A Minibinder Against a Prevotella LexA Domain Protein

A tyrosine sat in the middle of this site, flanked by other aromatic rings and touched by two helices of the starting binder. It belonged to the target, a LexA DNA binding domain-containing protein from Prevotella sp. tf2-5. All structures and outcomes here came from computational prediction, and none from the bench.

The target sequence was: MSSFAINYSVDEKNDTFQDLMTRLTAKQKALLLALAHSEKDVQPTSGQFIRKYHLTSASAVQRSLSALQEKDIVTSNNGQYFIYDYFLYYWLKQQ

The 83-residue minibinder started as: SLSPEEDELLEYGMRYFKVLRRASRRPGNVLLEADYEELKEIKEELEEFREKVKDDNFLKFHVENLLDEIDQIIEEYEEWLAQ

Here is the predicted structure of the unmutated complex.
Amino acid sequence: MSSFAINYSVDEKNDTFQDLMTRLTAKQKALLLALAHSEKDVQPTSGQFIRKYHLTSASAVQRSLSALQEKDIVTSNNGQYFIYDYFLYYWLKQQ
Amino acid sequence: SLSPEEDELLEYGMRYFKVLRRASRRPGNVLLEADYEELKEIKEELEEFREKVKDDNFLKFHVENLLDEIDQIIEEYEEWLAQ
């Protein structure tokens, strides 16, 4: 698999994802980045997660999760939270 | 870094996107028979990959989304052929 093709695909979406990030609050961005870099079965409102990613509180995280779900950026299933767009997930892991 | 299975899914996504990109860059944005055949190959490989990752809810979610997109294009092309 050519790394050039992968890099070109990410670059083509870069402006779209940067624009998406400009529409989020600082807390929403921090949470989204934390979700991208964490284990998929983590509870984002847990004290361990909050301390690891320097988030403010469980209630602030919950409000940010709700906002990201309303924007269709994040979905939940059986208490797990996933980033909807797989290329966005990959792009966020690079940040 | 991505796990091996996450890397494999990314490669399927890139193969799919490459087909769409080359079709969109042709005059008239046409899907050719070679593109359709490549999409069918990607679909077959993804169906095998789906079984491999069936116990991973995150990967399963994304594999199903990618398959749904590919299936929609294949169905439209086959309907066009049947006209």
């Amino acid at each position: 698999m050519s790394s050039f093709a992968i890099n070109y695909s990410v670059d083509e979406k870069n402006d779209t994802f940067q624009d998406l990030m400009t529409r989020l609050t600082a807390k929403q961005k921090a949470l989204l980045l934390a979700l991208a870099h964490s284990e998929k079965d983590v509870q984002p409102t847990s004290g361990q997660f909050i301390r690891k990613y320097h988030l403010t509180s469980a209630s602030a995280v919950q409000r940010s999760l709700s906002a990201l779900q309303e924007k269709d950026i994040v979905t939940s299933n059986n208490g797990q939270y996933f980033i909807y767009d797989y290329f966005l997930y990959y792009w966020l892991k690079q940040q | 870094s991505l796990s091996p299975e996450e890397d494999e899914l990314l490669e399927y996504g890139m193969r799919y996107f490459k087909v769409l990109r080359r079709a969109s860059r042709r005059p008239g944005n046409v899907l050719l028979e070679a593109d359709y055949e490549e999409l069918k190959e990607i679909k077959e490989e993804l169906e095998e990959f789906r079984e491999k990752v069936k116990d991973d809810n995150f990967l399963k979610f994304h594999v199903e989304n990618l398959l749904d997109e590919i299936d929609q294009i294949i169905e439209e092309y086959e309907e066009w052929l049947a006209q």

That tyrosine was the target's Tyr86, in a helix with Phe87, Tyr89, Tyr90 and Lys93. The binder's first helix lay against these, presenting Glu6, Leu9 and Leu10. From its third helix, Phe58, Phe61 and His62 covered the stretch from target Phe82 to Tyr86. Each variant was made from the best design so far, the current lead, and compared with it.

We begin with Leu10 to Arg and Phe17 to Asp, which together were predicted to bind far more tightly. Arg10 still lay against target Phe87 and Tyr90 but no longer reached Tyr86. Phe17 had only grazed target Ser9, whereas Asp17 hydrogen-bonded to target Tyr8. The pose shifted, bringing binder Leu20 onto target Ile6 and Tyr8 and letting binder Asp7 bond to target Tyr90. The gain could not be assigned to either substitution alone, and both entered the current lead.

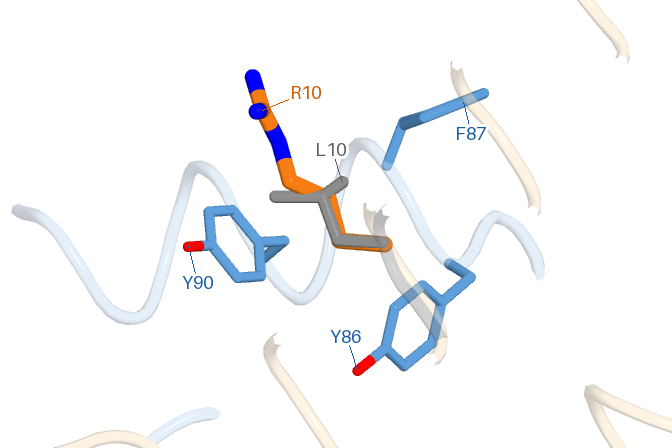
Leu10 to Arg near target Tyr86, Phe87 and Tyr90, with the old binder overlaid on the new pose, the old side chain gray, the new one orange and target residues blue. These views use one predicted model apiece and draw its polar contacts as dashes; some don't hold up in repeat predictions, and the text doesn't count them.

Met14 to Gln was predicted to weaken binding and was dropped. Both side chains rested on target Phe87, so the contacts did not explain the difference.

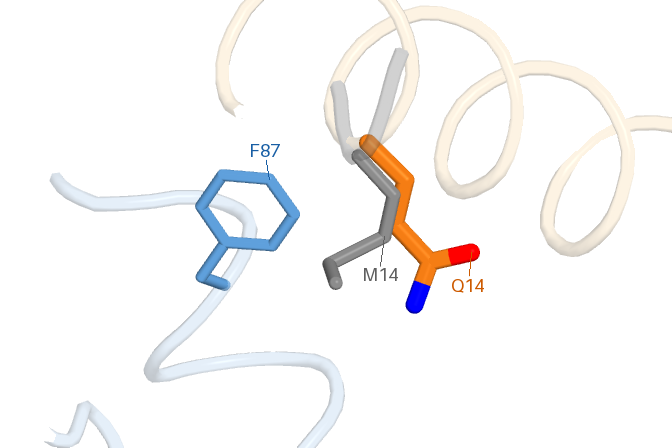
Met14 to Gln beside target Phe87.

Leu59 to Ile, in the third helix, ranked far lower. Leucine had just brushed target Tyr86, and isoleucine made no lasting contact. Binder Ser1 and Asp7 also lost their hydrogen bonds to target Lys93 and Tyr90. Isoleucine branches close to the backbone and may have disturbed how the binder's helices fitted together. Leu59 stayed.

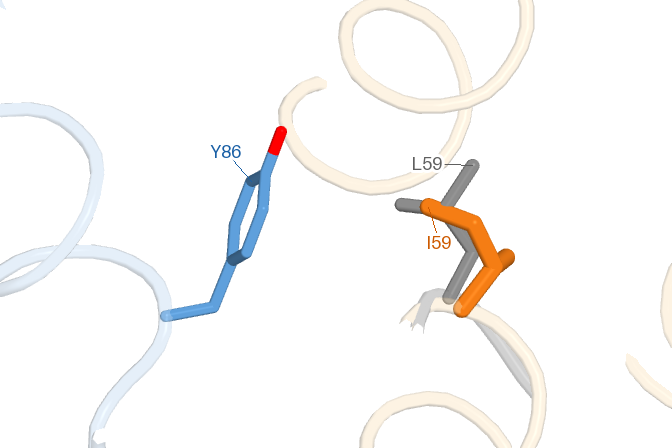
Leu59 to Ile near target Tyr86.

A variant combining Leu2 to Trp with Asp7 to Asn was predicted to bind much more weakly. In the binder's opening loop, tryptophan kept leucine's contact with target Lys93 but left Tyr90, and Asn7 lost the hydrogen bond to that same tyrosine. Binder Glu6 also came away from target Tyr89. A new salt bridge from binder Asp56 to target Lys40 apparently could not compensate, and neither substitution was kept.

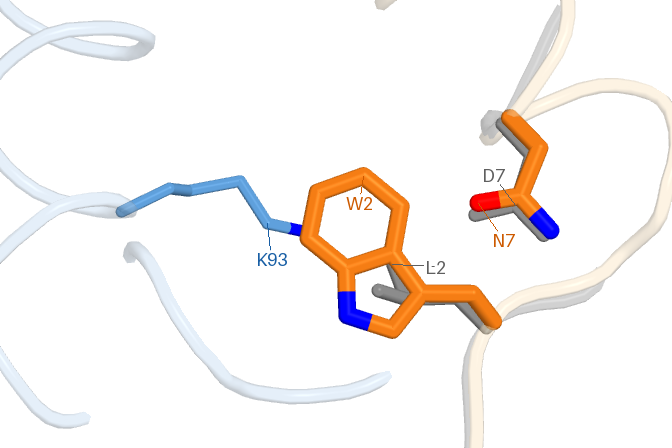
Leu2 to Trp and Asp7 to Asn with target Lys93, the old binder overlaid on the new pose.

Glu76 to Gly left the ranking about the same. Glutamate, in the third helix, had leaned on target Phe4, which glycine hardly reached. That contact seemed dispensable, but the current lead stood.

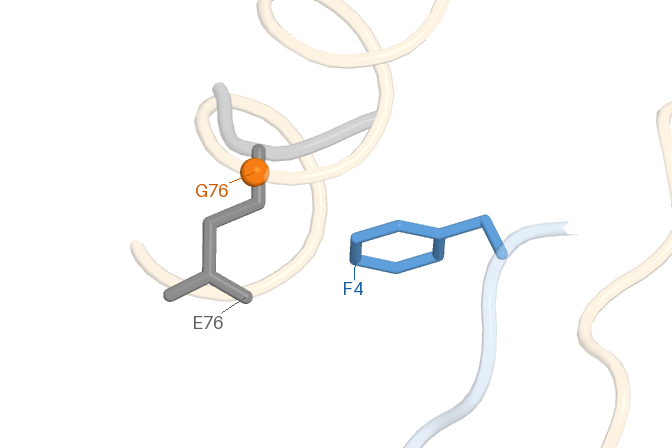
Glu76 to Gly beside target Phe4.

Leu2 to Trp, now with His62 to Phe, ranked far lower and was discarded. The complex could not be modelled reliably, so there were no new contacts to read. His62 had fitted against target Tyr84 and Tyr86 while hydrogen-bonding to the backbone of Ile83. Phenylalanine cannot make that bond, but Trp2 could equally have been responsible.

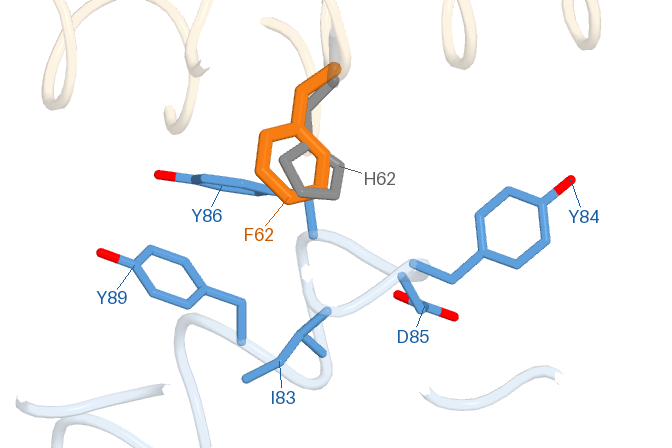
His62 to Phe with target Ile83, Tyr84, Asp85, Tyr86 and Tyr89.

Arg10 to Leu with Trp80 to Thr was predicted to weaken binding sharply. Leu10 regained target Tyr86, but Thr80 held nothing steadily, where tryptophan had covered target Ser2, Ser3 and Phe4 and bonded to the Ser3 backbone. Binder Asp17 and Leu20 also lost target Tyr8. Removing the broad indole ring was a plausible cause, though not an isolated one. The pair was set aside.

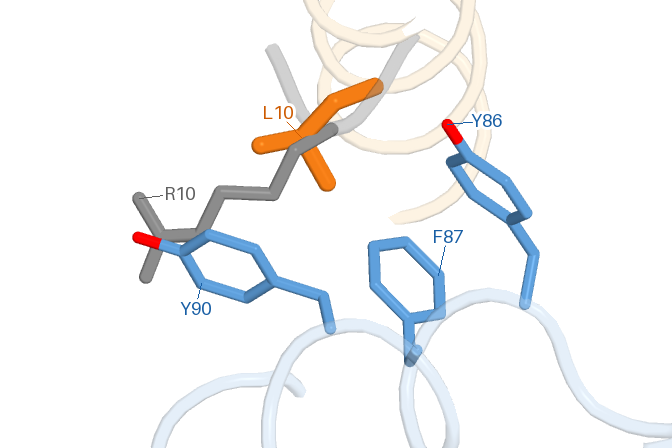
Arg10 to Leu against target Tyr86, Phe87 and Tyr90.

Leu9 to Trp with Asn57 to Val ranked far lower and was not kept. No trustworthy binding arrangement emerged. Leu9 had sat on target Tyr86, while Asn57 had only skimmed target Gln80 and Phe82. Tryptophan may have been too bulky, or valine a poor fit at the start of the third helix.

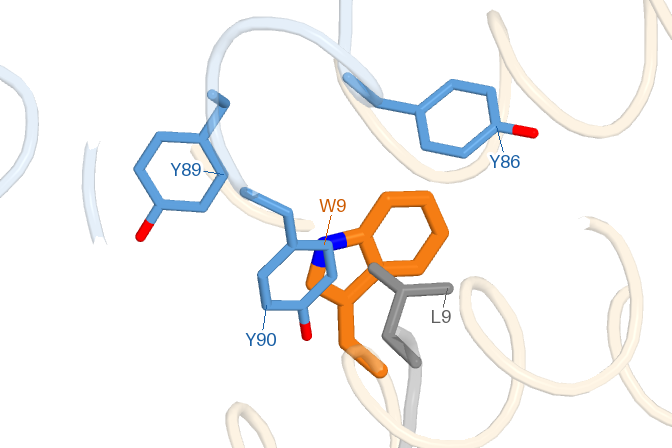
Leu9 to Trp near target Tyr86, Tyr89 and Tyr90.

Phe61 to Leu with Tyr77 to Ile likewise ranked far lower, and the binder's placement was again uncertain. Phe61 had lain across target Thr75, Phe82 and Tyr84, and Tyr77 against target Phe4. Smaller aliphatic side chains may have matched these surfaces less well than flat rings, although their separate effects were unknown. Both rings stayed.

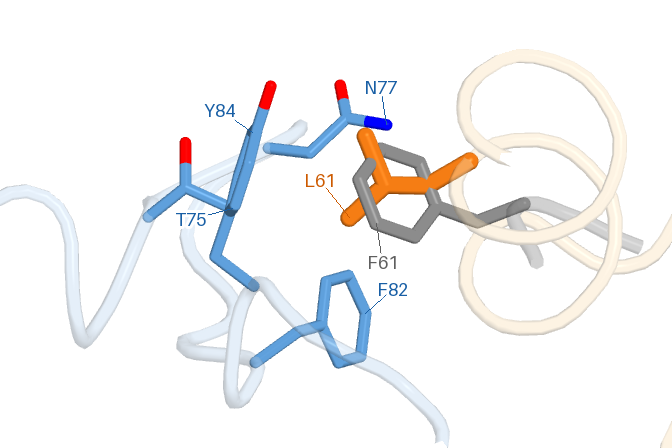
Phe61 to Leu among target Thr75, Asn77, Phe82 and Tyr84.

Gly13 to Tyr was predicted to strengthen binding. Glycine, midway along the first helix, had scarcely met target Phe87, whereas tyrosine pressed against both Tyr86 and Phe87. Binder Arg21 also gained contact with target Val10, while Ser24 left target Tyr8. The ring probably filled empty space, and replacing glycine may have steadied the helix too. This became the current lead.

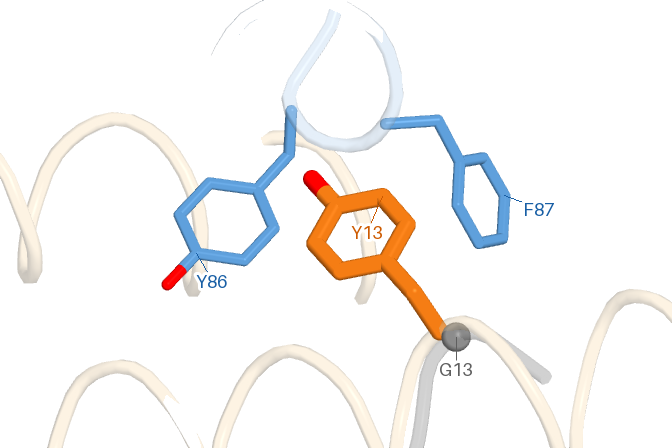
Gly13 to Tyr against target Tyr86 and Phe87.

With Glu6 to Leu, the binder was predicted to bind far more weakly. Glutamate had lain against target Tyr89, hydrogen-bonded to it and formed a salt bridge with target Lys93. Leucine kept the backbone bond to target Tyr86 and rested on that ring, but lost the other interactions. Despite its aromatic surroundings, this position appeared to need a carboxylate, and Glu6 was retained.

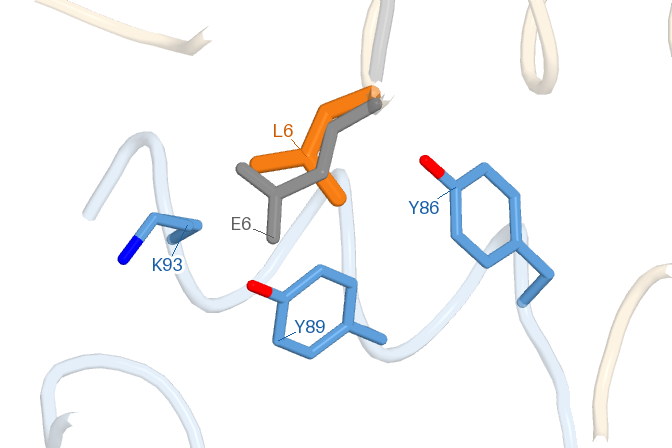
Glu6 to Leu with target Tyr86, Tyr89 and Lys93.

Leu2 to Arg with Asp17 to Glu ranked lower. Leucine had nestled against target Tyr89, Tyr90 and Lys93, whereas arginine only grazed the lysine, whose charge it shares. Glu17 kept the hydrogen bond to target Tyr8 but lost the salt bridge that Asp17 was by then making with target Lys13. Either loss could have mattered, and the current lead was unchanged.

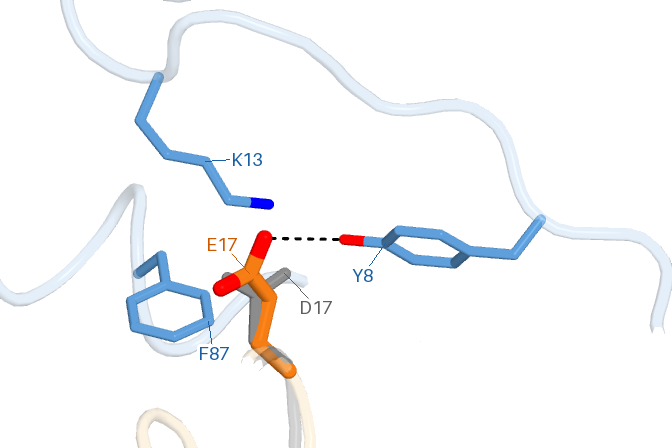
Asp17 to Glu with target Tyr8, Lys13 and Phe87.

Leu9 to Glu with Phe58 to Met made little difference to predicted binding and was not adopted. Glu9 still lay on target Tyr86. Met58 kept target Phe82 and Tyr89 but gave up Lys40 and Tyr86. New contacts from binder Asn57 and His62 may have offset this and other losses at Leu2 and Glu6.

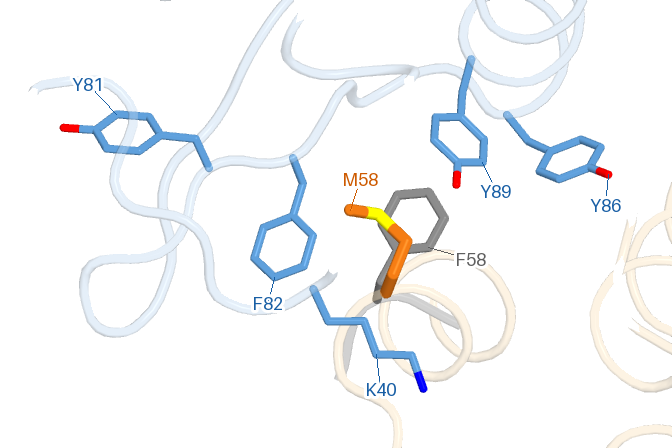
Phe58 to Met with target Lys40, Tyr81, Phe82, Tyr86 and Tyr89.

Arg10 to Leu with Met14 to Gln was predicted to bind more tightly, and both were carried forward. Arginine by then touched only target Tyr90, while leucine spanned Tyr86, Phe87 and Tyr90. Gln14 stayed on target Phe87, and binder Asp7 lost its bond to Tyr90. Since Gln14 alone had ranked lower, leucine's fit among the rings was the likelier source of the gain, though Tyr13 had since changed the neighborhood. The result also strengthened the suspicion that losing Trp80 had hurt the earlier Leu10 variant.

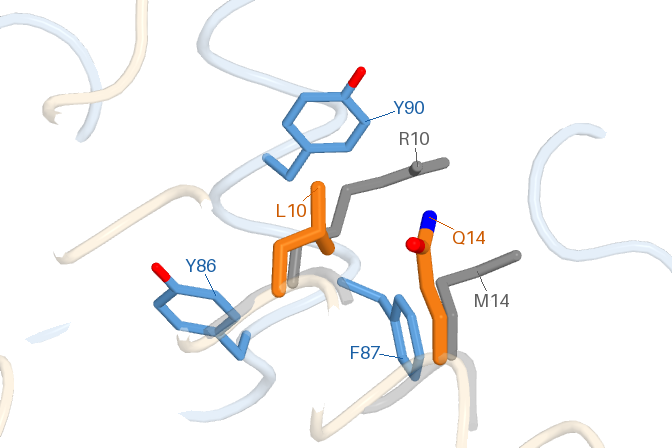
Arg10 to Leu and Met14 to Gln with target Tyr86, Phe87 and Tyr90.

Leu9 to Ile ranked about level with the current lead, which stood. Isoleucine offered similar hydrophobic bulk to target Tyr86, while binder Asn65 replaced His62 in contact with target Tyr84.

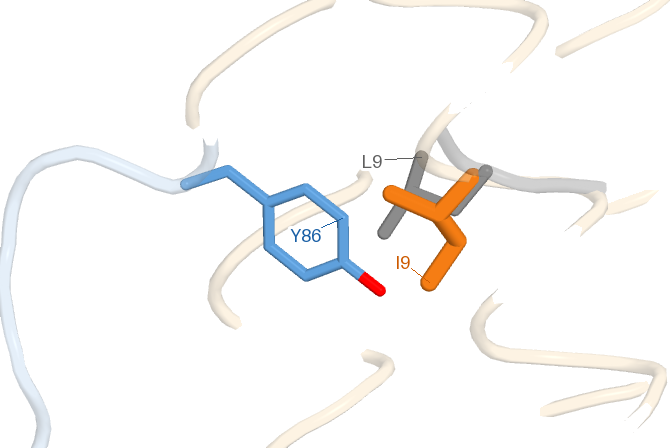
Leu9 to Ile beside target Tyr86.

Asn29 to Leu was predicted to weaken binding and was dropped. This loop position kept its backbone-to-backbone hydrogen bond with target Ile6 and added a side-chain contact there. However, binder Leu20 lost that isoleucine, and Asp17 and Arg21 no longer rested on target Tyr8. The new leucine may have displaced contacts worth more than its own.

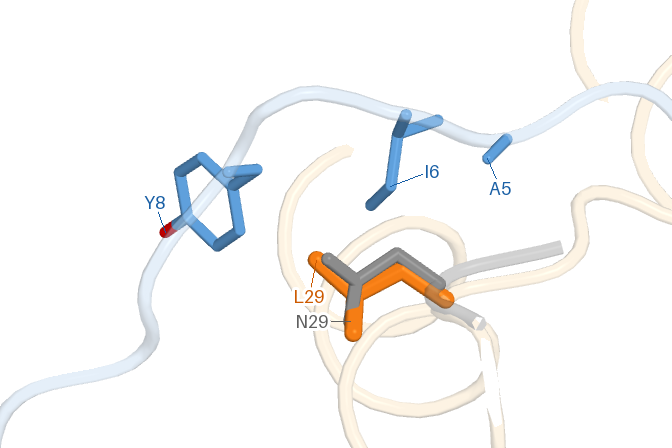
Asn29 to Leu with target Ala5, Ile6 and Tyr8.

Asp17 to Phe with Leu31 to Met ranked far lower, and neither was kept. Met31 reproduced leucine's contacts with target Phe4 and Ile6. Phe17 still touched target Tyr8 and Phe87 but could form neither the Tyr8 hydrogen bond nor the Lys13 salt bridge. Binder Arg21 and Ser24 also lost their bonds to the target backbone. This pointed toward the missing aspartate, without excluding a role for methionine.

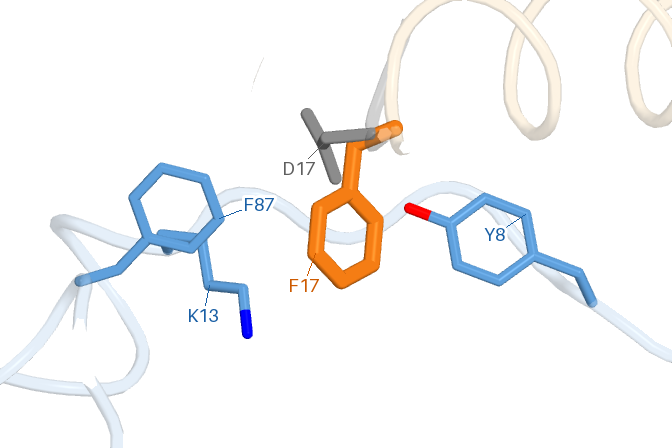
Asp17 to Phe with target Tyr8, Lys13 and Phe87.

Leu9 to Val with His62 to Val left predicted binding essentially unchanged, so the current lead remained. Both valines touched target Tyr86, but Val62 lacked histidine's contact with target Tyr84 and its bond to the Ile83 backbone. That bond therefore seemed optional, and its loss alone was unlikely to explain the earlier Phe62 result.

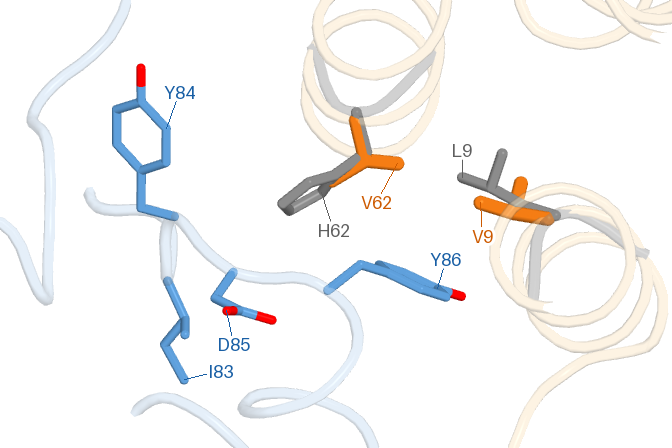
His62 to Val and Leu9 to Val with target Ile83, Tyr84, Asp85 and Tyr86.

The best design overall differed from the start by Gly13 to Tyr, Met14 to Gln and Phe17 to Asp, with leucine restored at position 10. It was predicted to bind far more tightly than the start, with a confidently modelled interface.

Its sequence was: SLSPEEDELLEYYQRYDKVLRRASRRPGNVLLEADYEELKEIKEELEEFREKVKDDNFLKFHVENLLDEIDQIIEEYEEWLAQ

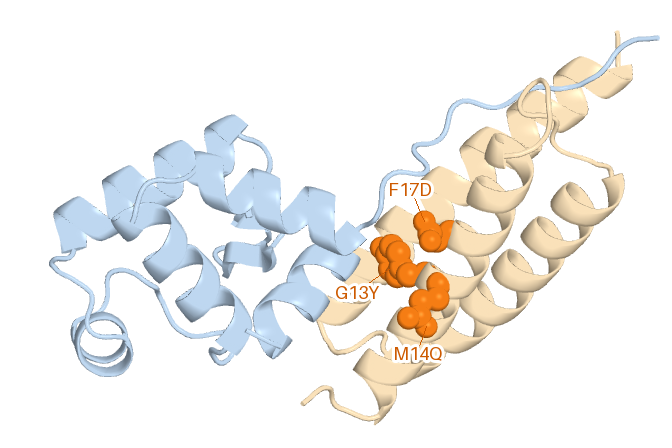
The whole final complex, with the target pale blue, the binder pale orange and side chains that differ from the start as orange spheres.

What, then, did the predictions favor against this target? Around target Tyr86, Phe87 and Tyr90, they favored hydrophobic cover from a leucine at binder position 10 and an aromatic ring at 13. On either side they favored acids: Glu6 for target Tyr89 and Lys93 and, on evidence from paired substitutions, Asp17 for target Tyr8 and Lys13. Binder Asn29 and Leu31 held the backbone of the target's N-terminal stretch. Leu2, Phe61, Tyr77 and Trp80 looked worth keeping for their nonpolar contacts, though none was changed alone.

Binder positions 9, 58, 62 and 76 tolerated some substitutions without a predicted gain. The changes to avoid were hydrophobic replacements for the two acids, isoleucine at 59, leucine at 29 and, less certainly, tryptophan at 2 or 9.